A phenylalanine sits in a loop of the target, a carrier domain-containing protein, beside a helix bearing methionine, valine and leucine. The binder facing this site is a nanobody. Every structure here is computed, and any effect on binding is a forecast, with no measurement behind it.

Target sequence: MSLTHGKLIGYLRESLNIAHADSESELFSSGLLDSVSMVNLLAFVEQTTGLAIRAEDVTLENFDTPSRIIRFAEASA

Starting nanobody: EVQLQASGGGLVQAGGSLRLSCAASGSSFTVFAMAWYRQSPGKERELVAKSIAMMTDYADSVKGRFTISNDAAKNTVDLQMNSLKPEDTAVYYCNALYKGGGGRLGGSSQVWGQGTQVTVSS

Predicted starting complex, target first:
Amino acid sequence: MSLTHGKLIGYLRESLNIAHADSESELFSSGLLDSVSMVNLLAFVEQTTGLAIRAEDVTLENFDTPSRIIRFAEASA
Amino acid sequence: EVQLQASGGGLVQAGGSLRLSCAASGSSFTVFAMAWYRQSPGKERELVAKSIAMMTDYADSVKGRFTISNDAAKNTVDLQMNSLKPEDTAVYYCNALYKGGGGRLGGSSQVWGQGTQVTVSS
């Protein structure tokens, strides 16, 4: 199952209550998501993509914005 | 039933270094995220550093001087504090998100360690 921008933004808005996130919103580094919400987002990405996300892959370059998360998921498919 | 034990505090001269350590213990658990906070007398507790796996971030006042790191084999997270200043004087607290049993990320519990005093003299 693929991760799309719409699924990811929908999750942020509906499940994590982030009403105004866009594809370039800094999720971790800006404090927009607390640690609990960020962990839940990582779980959502694993569930949606079927990927086994490794700790070494969880970096700001790969996960700090929705666009980076989608790029990571596409490169790992 | 996870407990955190913070250690490594003490008295140090300005410009010096200290390394704080936070060890998690308990039965069958997985730690997903760790953070260090500090509280000076008369001030609110503030975030110093946070990490989820390889994602790290720091308060502006400590960037370039402090480094958070983890050791999954020892279930510890450390805070390396360099170029210490008197304003870094505070009680430092570690915080963790963990889950007992399996490795699923949802439903994590939060736990705080006891504080460890850091005092930086001029």

Numbering runs sequentially along each chain, without an antibody scheme. Substitutions are always in the nanobody, and each mutant is built on and compared with the baseline, the best design so far.

What happens with arginine in place of Ile52 and alanine in place of Gly106? Ile52, in CDR2, rests against the target's Phe28, Ser35 and Met38, while Gly106, in CDR3, has no lasting contact.

Prediction: Computed binding goes down, and no reliable pose emerges. A charge probably suits this greasy patch poorly, though losing glycine's flexibility may also matter.

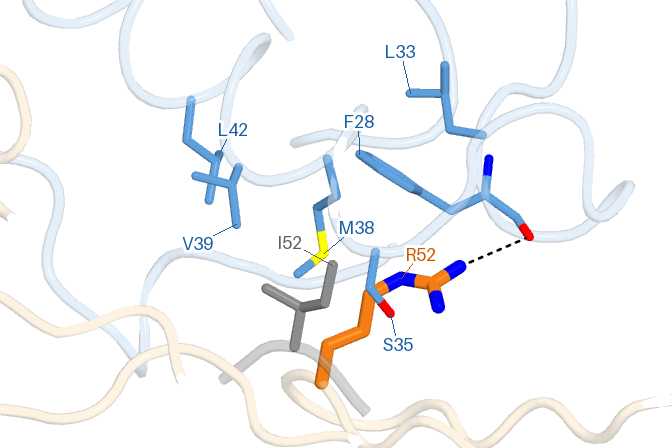
Arginine in place of Ile52 near the target's Phe28, Ser35 and Met38, with the old side chain gray, the new one orange and target residues blue. Dashes in these pictures mark polar contacts in a single prediction; the description keeps to bonds found in a majority of the models.

How does CDR3 take isoleucine in place of Arg104 and phenylalanine in place of Leu105? Arg104 grazes the target's Gln47, and Leu105 lies on its Leu42 and Ala43.

Prediction: The mutant is less likely to bind, by the model. Its placement is uncertain, so contacts cannot tell us which substitution is responsible.

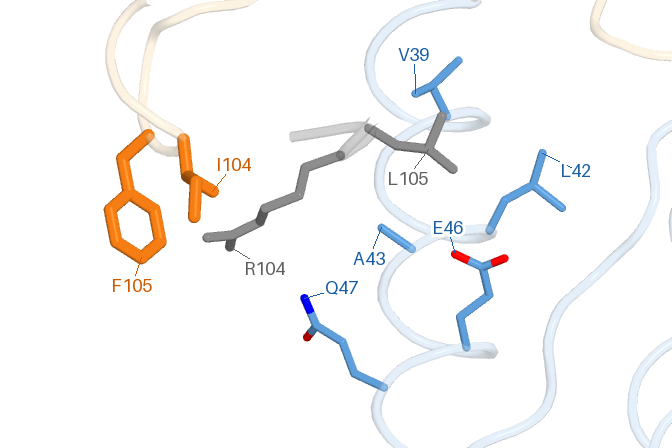
Isoleucine in place of Arg104 and phenylalanine in place of Leu105, by the target's Leu42, Ala43 and Gln47.

Suppose phenylalanine in place of Leu105 comes with isoleucine in place of Leu97 instead? Leu97, also in CDR3, covers the target's Ser35, Val36 and Val39.

Prediction: Predicted affinity increases, and both substitutions enter the baseline. Ile97 keeps the same partners, while Phe105 adds the target's Val39, Glu46 and Ile53, and Arg104 settles against its Ala52. The ring's wider reach may explain the gain, and the previous mutant's trouble now seems to involve Ile104.

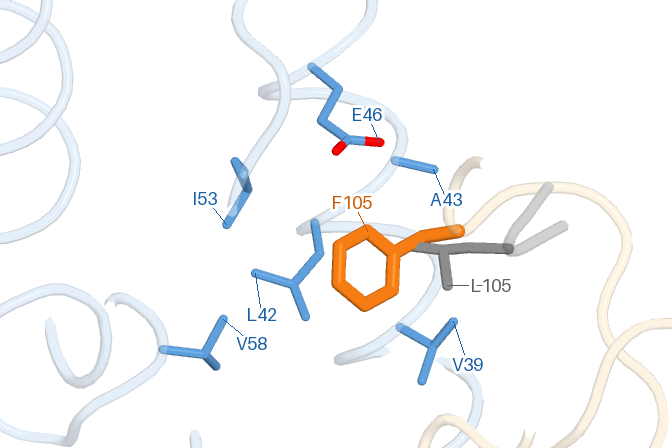
Phenylalanine in place of Leu105 among the target's Val39, Leu42, Ala43, Glu46 and Ile53.

What about leucine in place of Phe105, giving up that ring, plus isoleucine in place of Val31, a CDR1 residue with no steady contact?

Prediction: We expect a weaker binder. Ile31 stays off the target, and Leu105 reaches only its Leu42 and Ala43. Arg104 leaves the target's Ala52, and the binder's Met55 loses a backbone hydrogen bond to Val58. Reduced packing is the likely cause.

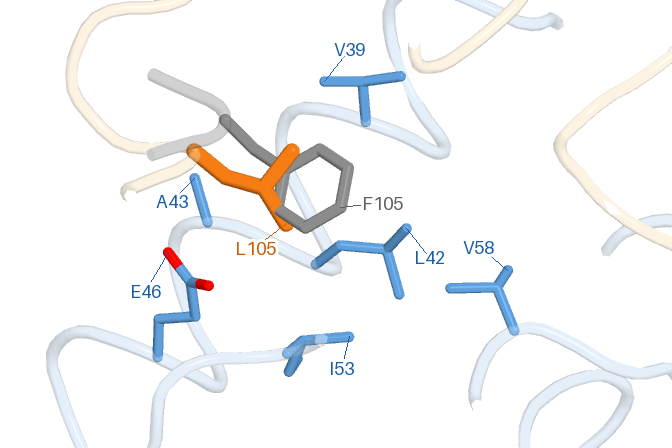
Leucine in place of Phe105 by the target's Val39, Leu42, Ala43 and Ile53.

Is there room for tyrosine in place of Ala33 and phenylalanine in place of Ile52? The binder's Ala33 skims the target's Ser35 and Val39, and Ile52 meets its Phe28 and Met38.

Prediction: This mutant is inferior by the score. Tyr33 leans on the target's Ser35 and Phe52 adds Leu42 and Val58, but the binder's Lys50 loses its packing and hydrogen bond with Phe28, and its Ala53 leaves Ala55. The extra bulk may displace neighbors.

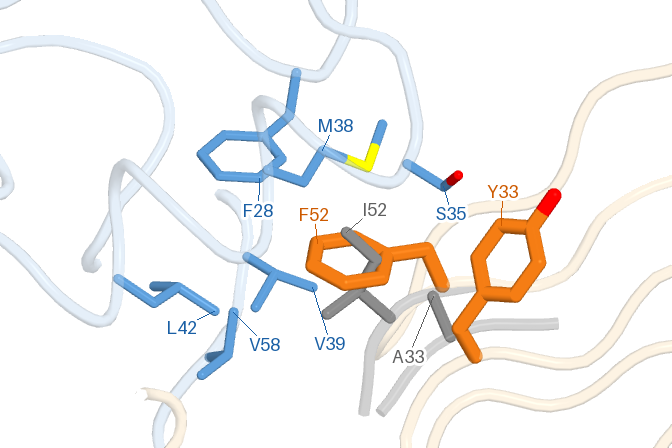
Tyrosine in place of Ala33 and phenylalanine in place of Ile52, near the target's Phe28, Ser35, Met38 and Leu42.

Now consider leucine in place of Phe105, on the target's helix, with alanine in place of Ser108, which brushes the target's Val39 and Asn40. Which way does it go?

Prediction: Predicted affinity decreases. Ala108 hardly meets the target, Leu105 again covers only Leu42 and Ala43, and Arg104 again leaves Ala52. The repetition points toward the missing ring.

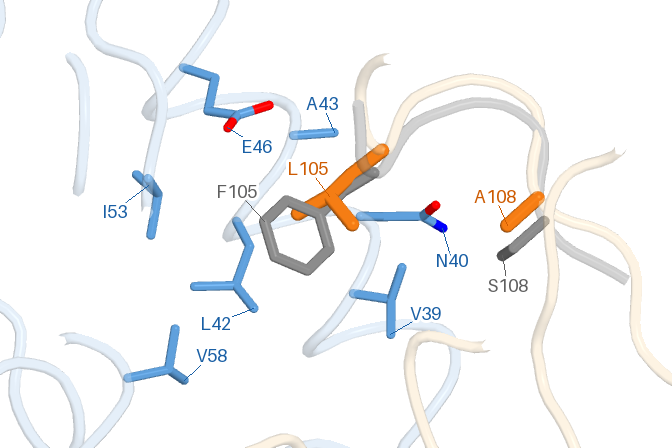
Leucine in place of Phe105 and alanine in place of Ser108, by the target's Val39, Asn40, Leu42 and Ala43.

What follows from glycine in place of Met54 and tyrosine in place of Ile97? Met54 touches the target's Glu56, Val58 and Thr59, with a backbone hydrogen bond to Val58. Ile97 sits on its Ser35, Val36 and Val39.

Prediction: Computed binding goes down sharply, with no trustworthy pose. Glycine may loosen CDR2, or tyrosine may crowd the target's helix.

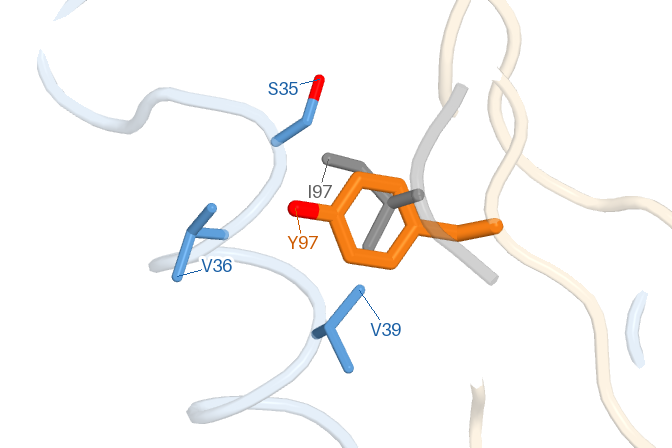
Tyrosine in place of Ile97 beside the target's Ser35, Val36 and Val39.

And leucine in place of Ile52, against the target's Phe28 and Met38, together with tyrosine in place of Met54, along its Glu56 to Thr59 stretch?

Prediction: The mutant is expected to be a stronger binder and becomes the baseline. Leu52 adds the target's Leu42, and Tyr54 lies on Ala55, Glu56 and Thr59, keeping the backbone bond to Val58. The binder's Met55 loses its own bond to Val58, but Lys50 gains one to the backbone of the target's Leu33. Either substitution could be improving the fit.

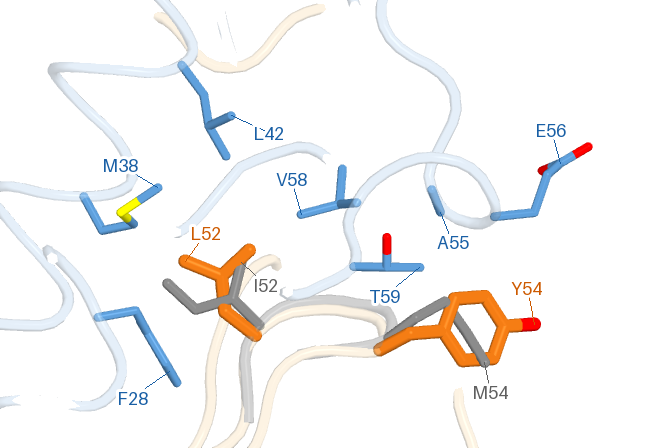
Leucine in place of Ile52 and tyrosine in place of Met54, with the target's Phe28, Met38, Leu42, Glu56 and Thr59.

Does the interface favor methionine in place of Leu52 and phenylalanine in place of Thr56? Leu52 contacts the target's Phe28, Met38 and Leu42, whereas Thr56 only grazes its Phe28 and Leu60.

Prediction: Computed binding goes up, so both are kept. Met52 trades the target's Leu42 for Ser35, and Phe56 remains peripheral. Ile97 leaves the target's Val39, and Phe105 loses a backbone hydrogen bond to Glu46. These contacts do not explain the gain.

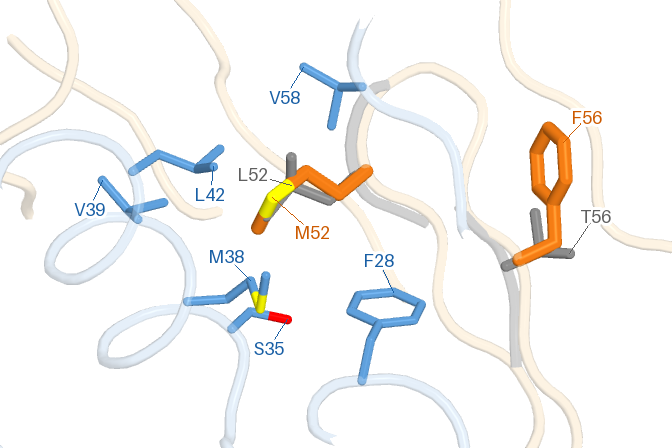
Methionine in place of Leu52 and phenylalanine in place of Thr56, with the target's Phe28, Ser35, Met38 and Leu42.

What do you make of aspartate in place of Met55 and valine in place of Phe105? Met55 nestles among the target's Phe28, Met38, Val58, Thr59 and Leu60, and Phe105 spans its Val39, Leu42, Ala43 and Ile53.

Prediction: By the model, this mutant is far less likely to bind, and it finds no dependable pose. Burying a carboxylate while shrinking another hydrophobic anchor is probably costly.

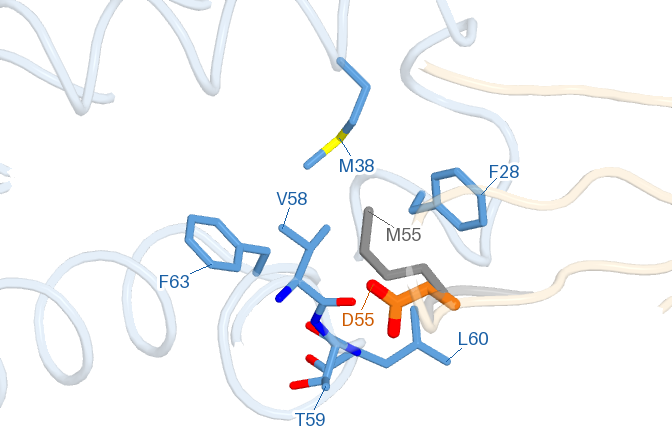
Aspartate in place of Met55 amid the target's Phe28, Met38, Val58, Leu60 and Phe63.

How do methionine in place of Ile97 and phenylalanine in place of Ser108 fare? Ile97 presses on the target's Ser35 and Val36, and Ser108 skims its Val36 and Val39.

Prediction: Predicted affinity decreases steeply, and the pose is unresolved. Both side chains remain uncharged, so shape and bulk are the suspects.

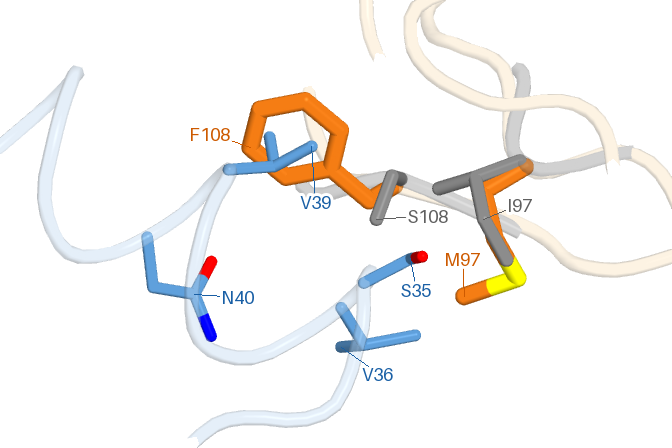
Methionine in place of Ile97 and phenylalanine in place of Ser108, near the target's Ser35, Val36 and Val39.

What if asparagine in place of Asp57, which lies on the target's Phe28 and Ser29, accompanies leucine in place of Phe105 on the helix?

Prediction: The score rates this mutant inferior. Asn57 adds a hydrogen bond to the backbone of the target's Ser29, but Leu105 merely brushes Ala43 and Gln47. Arg104 loses its salt bridge with the target's Glu46, and Lys50 its bond to Phe28. The losses appear to outweigh the new bond.

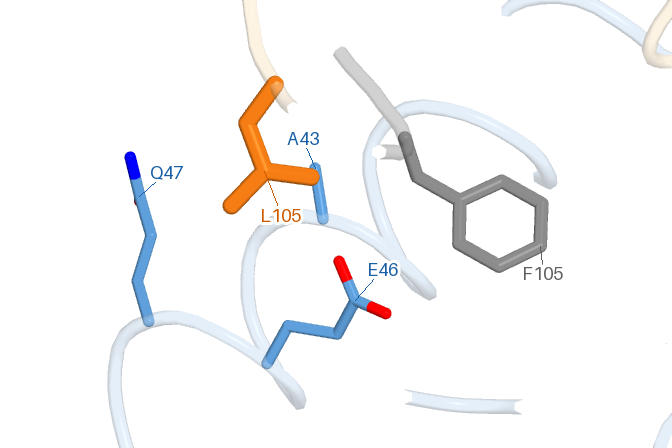
Leucine in place of Phe105 near the target's Ala43, Glu46 and Gln47.

Would glutamate in place of Ile97 and tyrosine in place of Ser108 suit the area around the target's Val36, which Ile97 covers and Ser108 just reaches?

Prediction: A much weaker binder is expected. Glu97 hydrogen-bonds to the target's Ser35 but gives up Val36, which Tyr108 now touches, and Arg104 leaves Ala52. A polar bond may be poor compensation for isoleucine's packing.

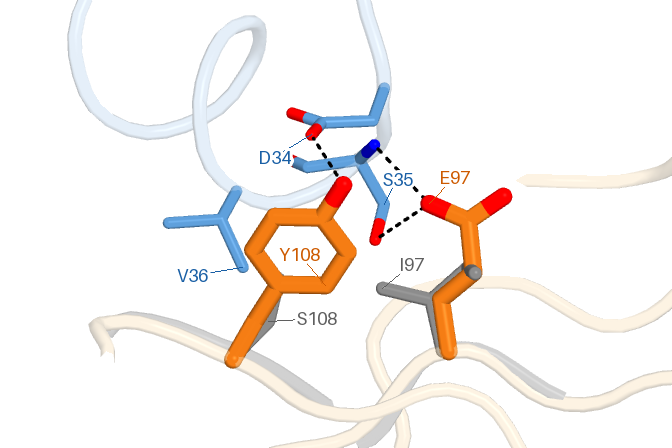
Glutamate in place of Ile97 and tyrosine in place of Ser108, by the target's Asp34, Ser35 and Val36.

What comes of proline in place of Ala33 and glutamate in place of Arg104? Ala33 grazes the target's Ser35. Arg104 forms a salt bridge with its Glu46, touches Ala52 and hydrogen-bonds to the Ile53 backbone.

Prediction: Computed binding goes down a long way. Pro33 meets the target's Ser35 and Val39, while Glu104 puts negative charge beside Glu46. Repulsion is plausible, though proline may contribute, since the binder's neighboring Phe32 loses Val39.

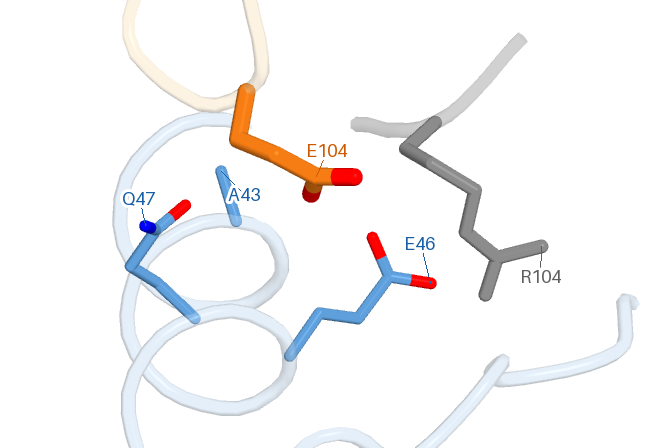
Glutamate in place of Arg104 near the target's Ala43, Glu46 and Gln47.

How about glycine in place of Ile97 and leucine in place of Phe105, residues that hold the target's helix near Val36 and Leu42 respectively?

Prediction: The mutant is far inferior by the score and has no credible pose. Other Leu105 mutants fall less, suggesting that removing the side chain at 97 adds harm.

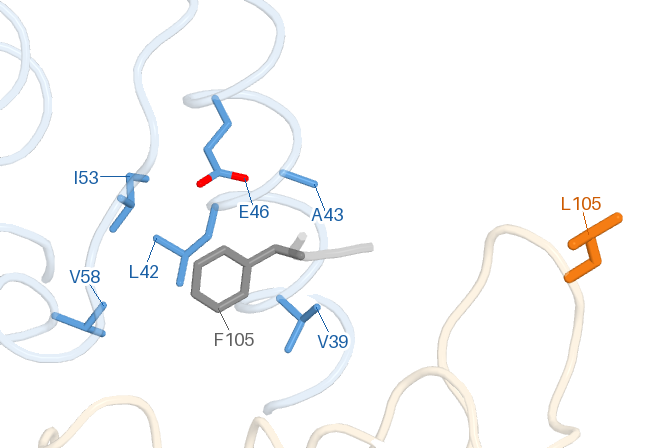
Leucine in place of Phe105 by the target's Val39, Leu42, Ala43 and Ile53.

What results from aspartate in place of Ala35 and leucine in place of Met52? The binder's Ala35 has no steady partner, and Met52 touches the target's Phe28, Ser35 and Met38.

Prediction: The mutant is more likely to bind, by the model, and takes over as baseline. Asp35 hydrogen-bonds to the target's Ser35, Leu52 retains Phe28 and Met38, and Phe105 regains its backbone bond to Glu46. Pairing the serine hydroxyl while keeping Ile97 may help, although neither substitution is tested alone.

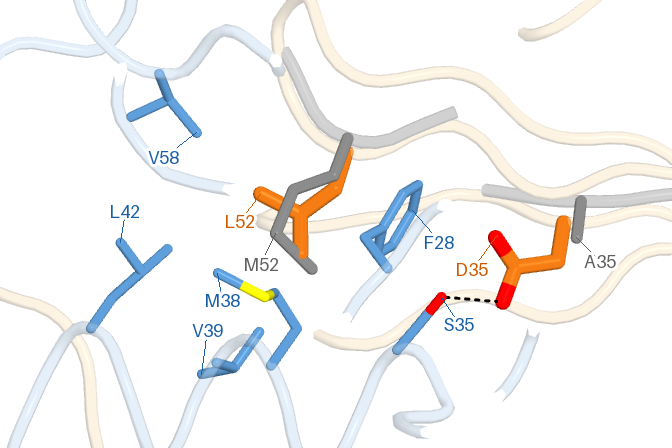
Aspartate in place of Ala35 and leucine in place of Met52, with the target's Phe28, Ser35 and Met38.

Where do serine in place of Tyr54 and tyrosine in place of Arg104 lead? Tyr54 covers the target's Ala55, Glu56 and Thr59, and Arg104 rests on its Glu46 and Ala52.

Prediction: Predicted affinity decreases. Ser54 keeps only the backbone bond to the target's Val58, while Tyr104 retains arginine's partners. Lost packing or lost positive charge could account for it.

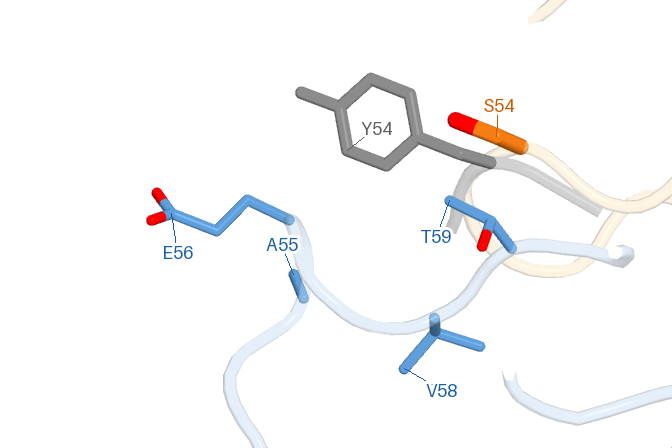
Serine in place of Tyr54 beside the target's Ala55, Glu56, Val58 and Thr59.

What is the effect of glycine in place of Ala53, which touches the target's Val58, and proline in place of Gly107, which has no lasting contact?

Prediction: Computed binding is essentially unchanged, and the baseline stays. Gly53 only skims the target's Val58, and Pro107 makes no steady contact. Phe105 trades the target's Val39 for Val58, and Tyr54 leaves Ala55. These shifts may cancel out.

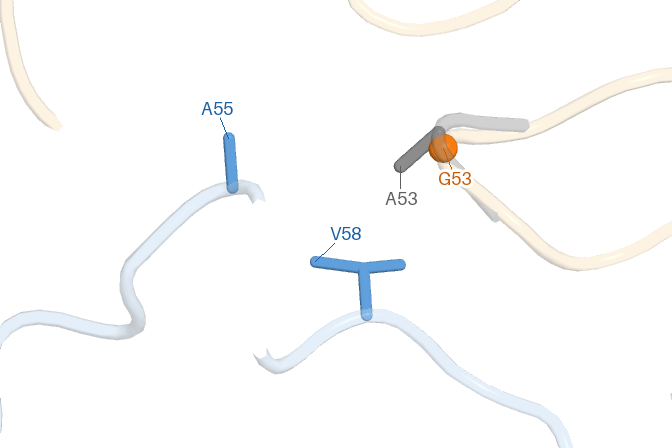
Glycine in place of Ala53 near the target's Ala55 and Val58.

The best design overall carries Asp35, Leu52, Tyr54, Phe56, Ile97 and Phe105. It has a confidently modelled interface and is expected to be a much stronger binder than the start.

Final nanobody: EVQLQASGGGLVQAGGSLRLSCAASGSSFTVFAMDWYRQSPGKERELVAKSLAYMFDYADSVKGRFTISNDAAKNTVDLQMNSLKPEDTAVYYCNAIYKGGGGRFGGSSQVWGQGTQVTVSS

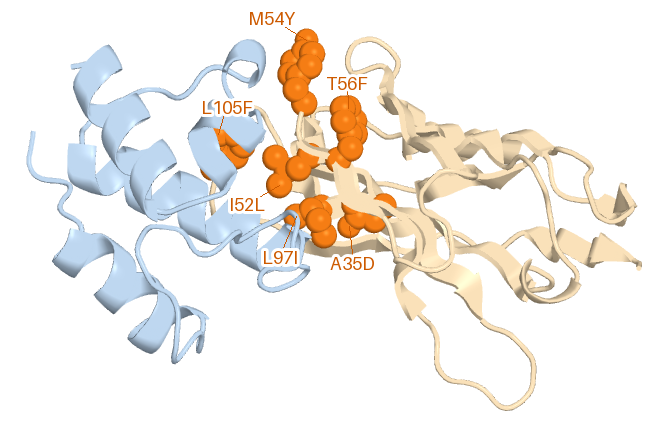
The whole final complex, with the target pale blue, the binder pale orange and side chains that differ from the start as orange spheres.

For this target, the predictions favor hydrophobic packing bordered by well-placed polar groups. In CDR2, that means leucine or methionine at 52 and methionine at 55 against the target's Phe28 and Met38, Lys50 bonding to the Phe28 loop, and tyrosine at 54 with its backbone paired to Val58. In CDR3, they favor isoleucine at 97 on the target's Val36, phenylalanine at 105 across Val39, Leu42 and Ile53, and arginine at 104 near Glu46. Aspartate at binder position 35 can pair with the target's Ser35.

Because the substitutions come in pairs, the warnings are inferences. The predictions discourage charges at binder positions 52, 55 and 97, an acid at 104, smaller side chains at 54 and 105, and added bulk at 33, 97 and 108.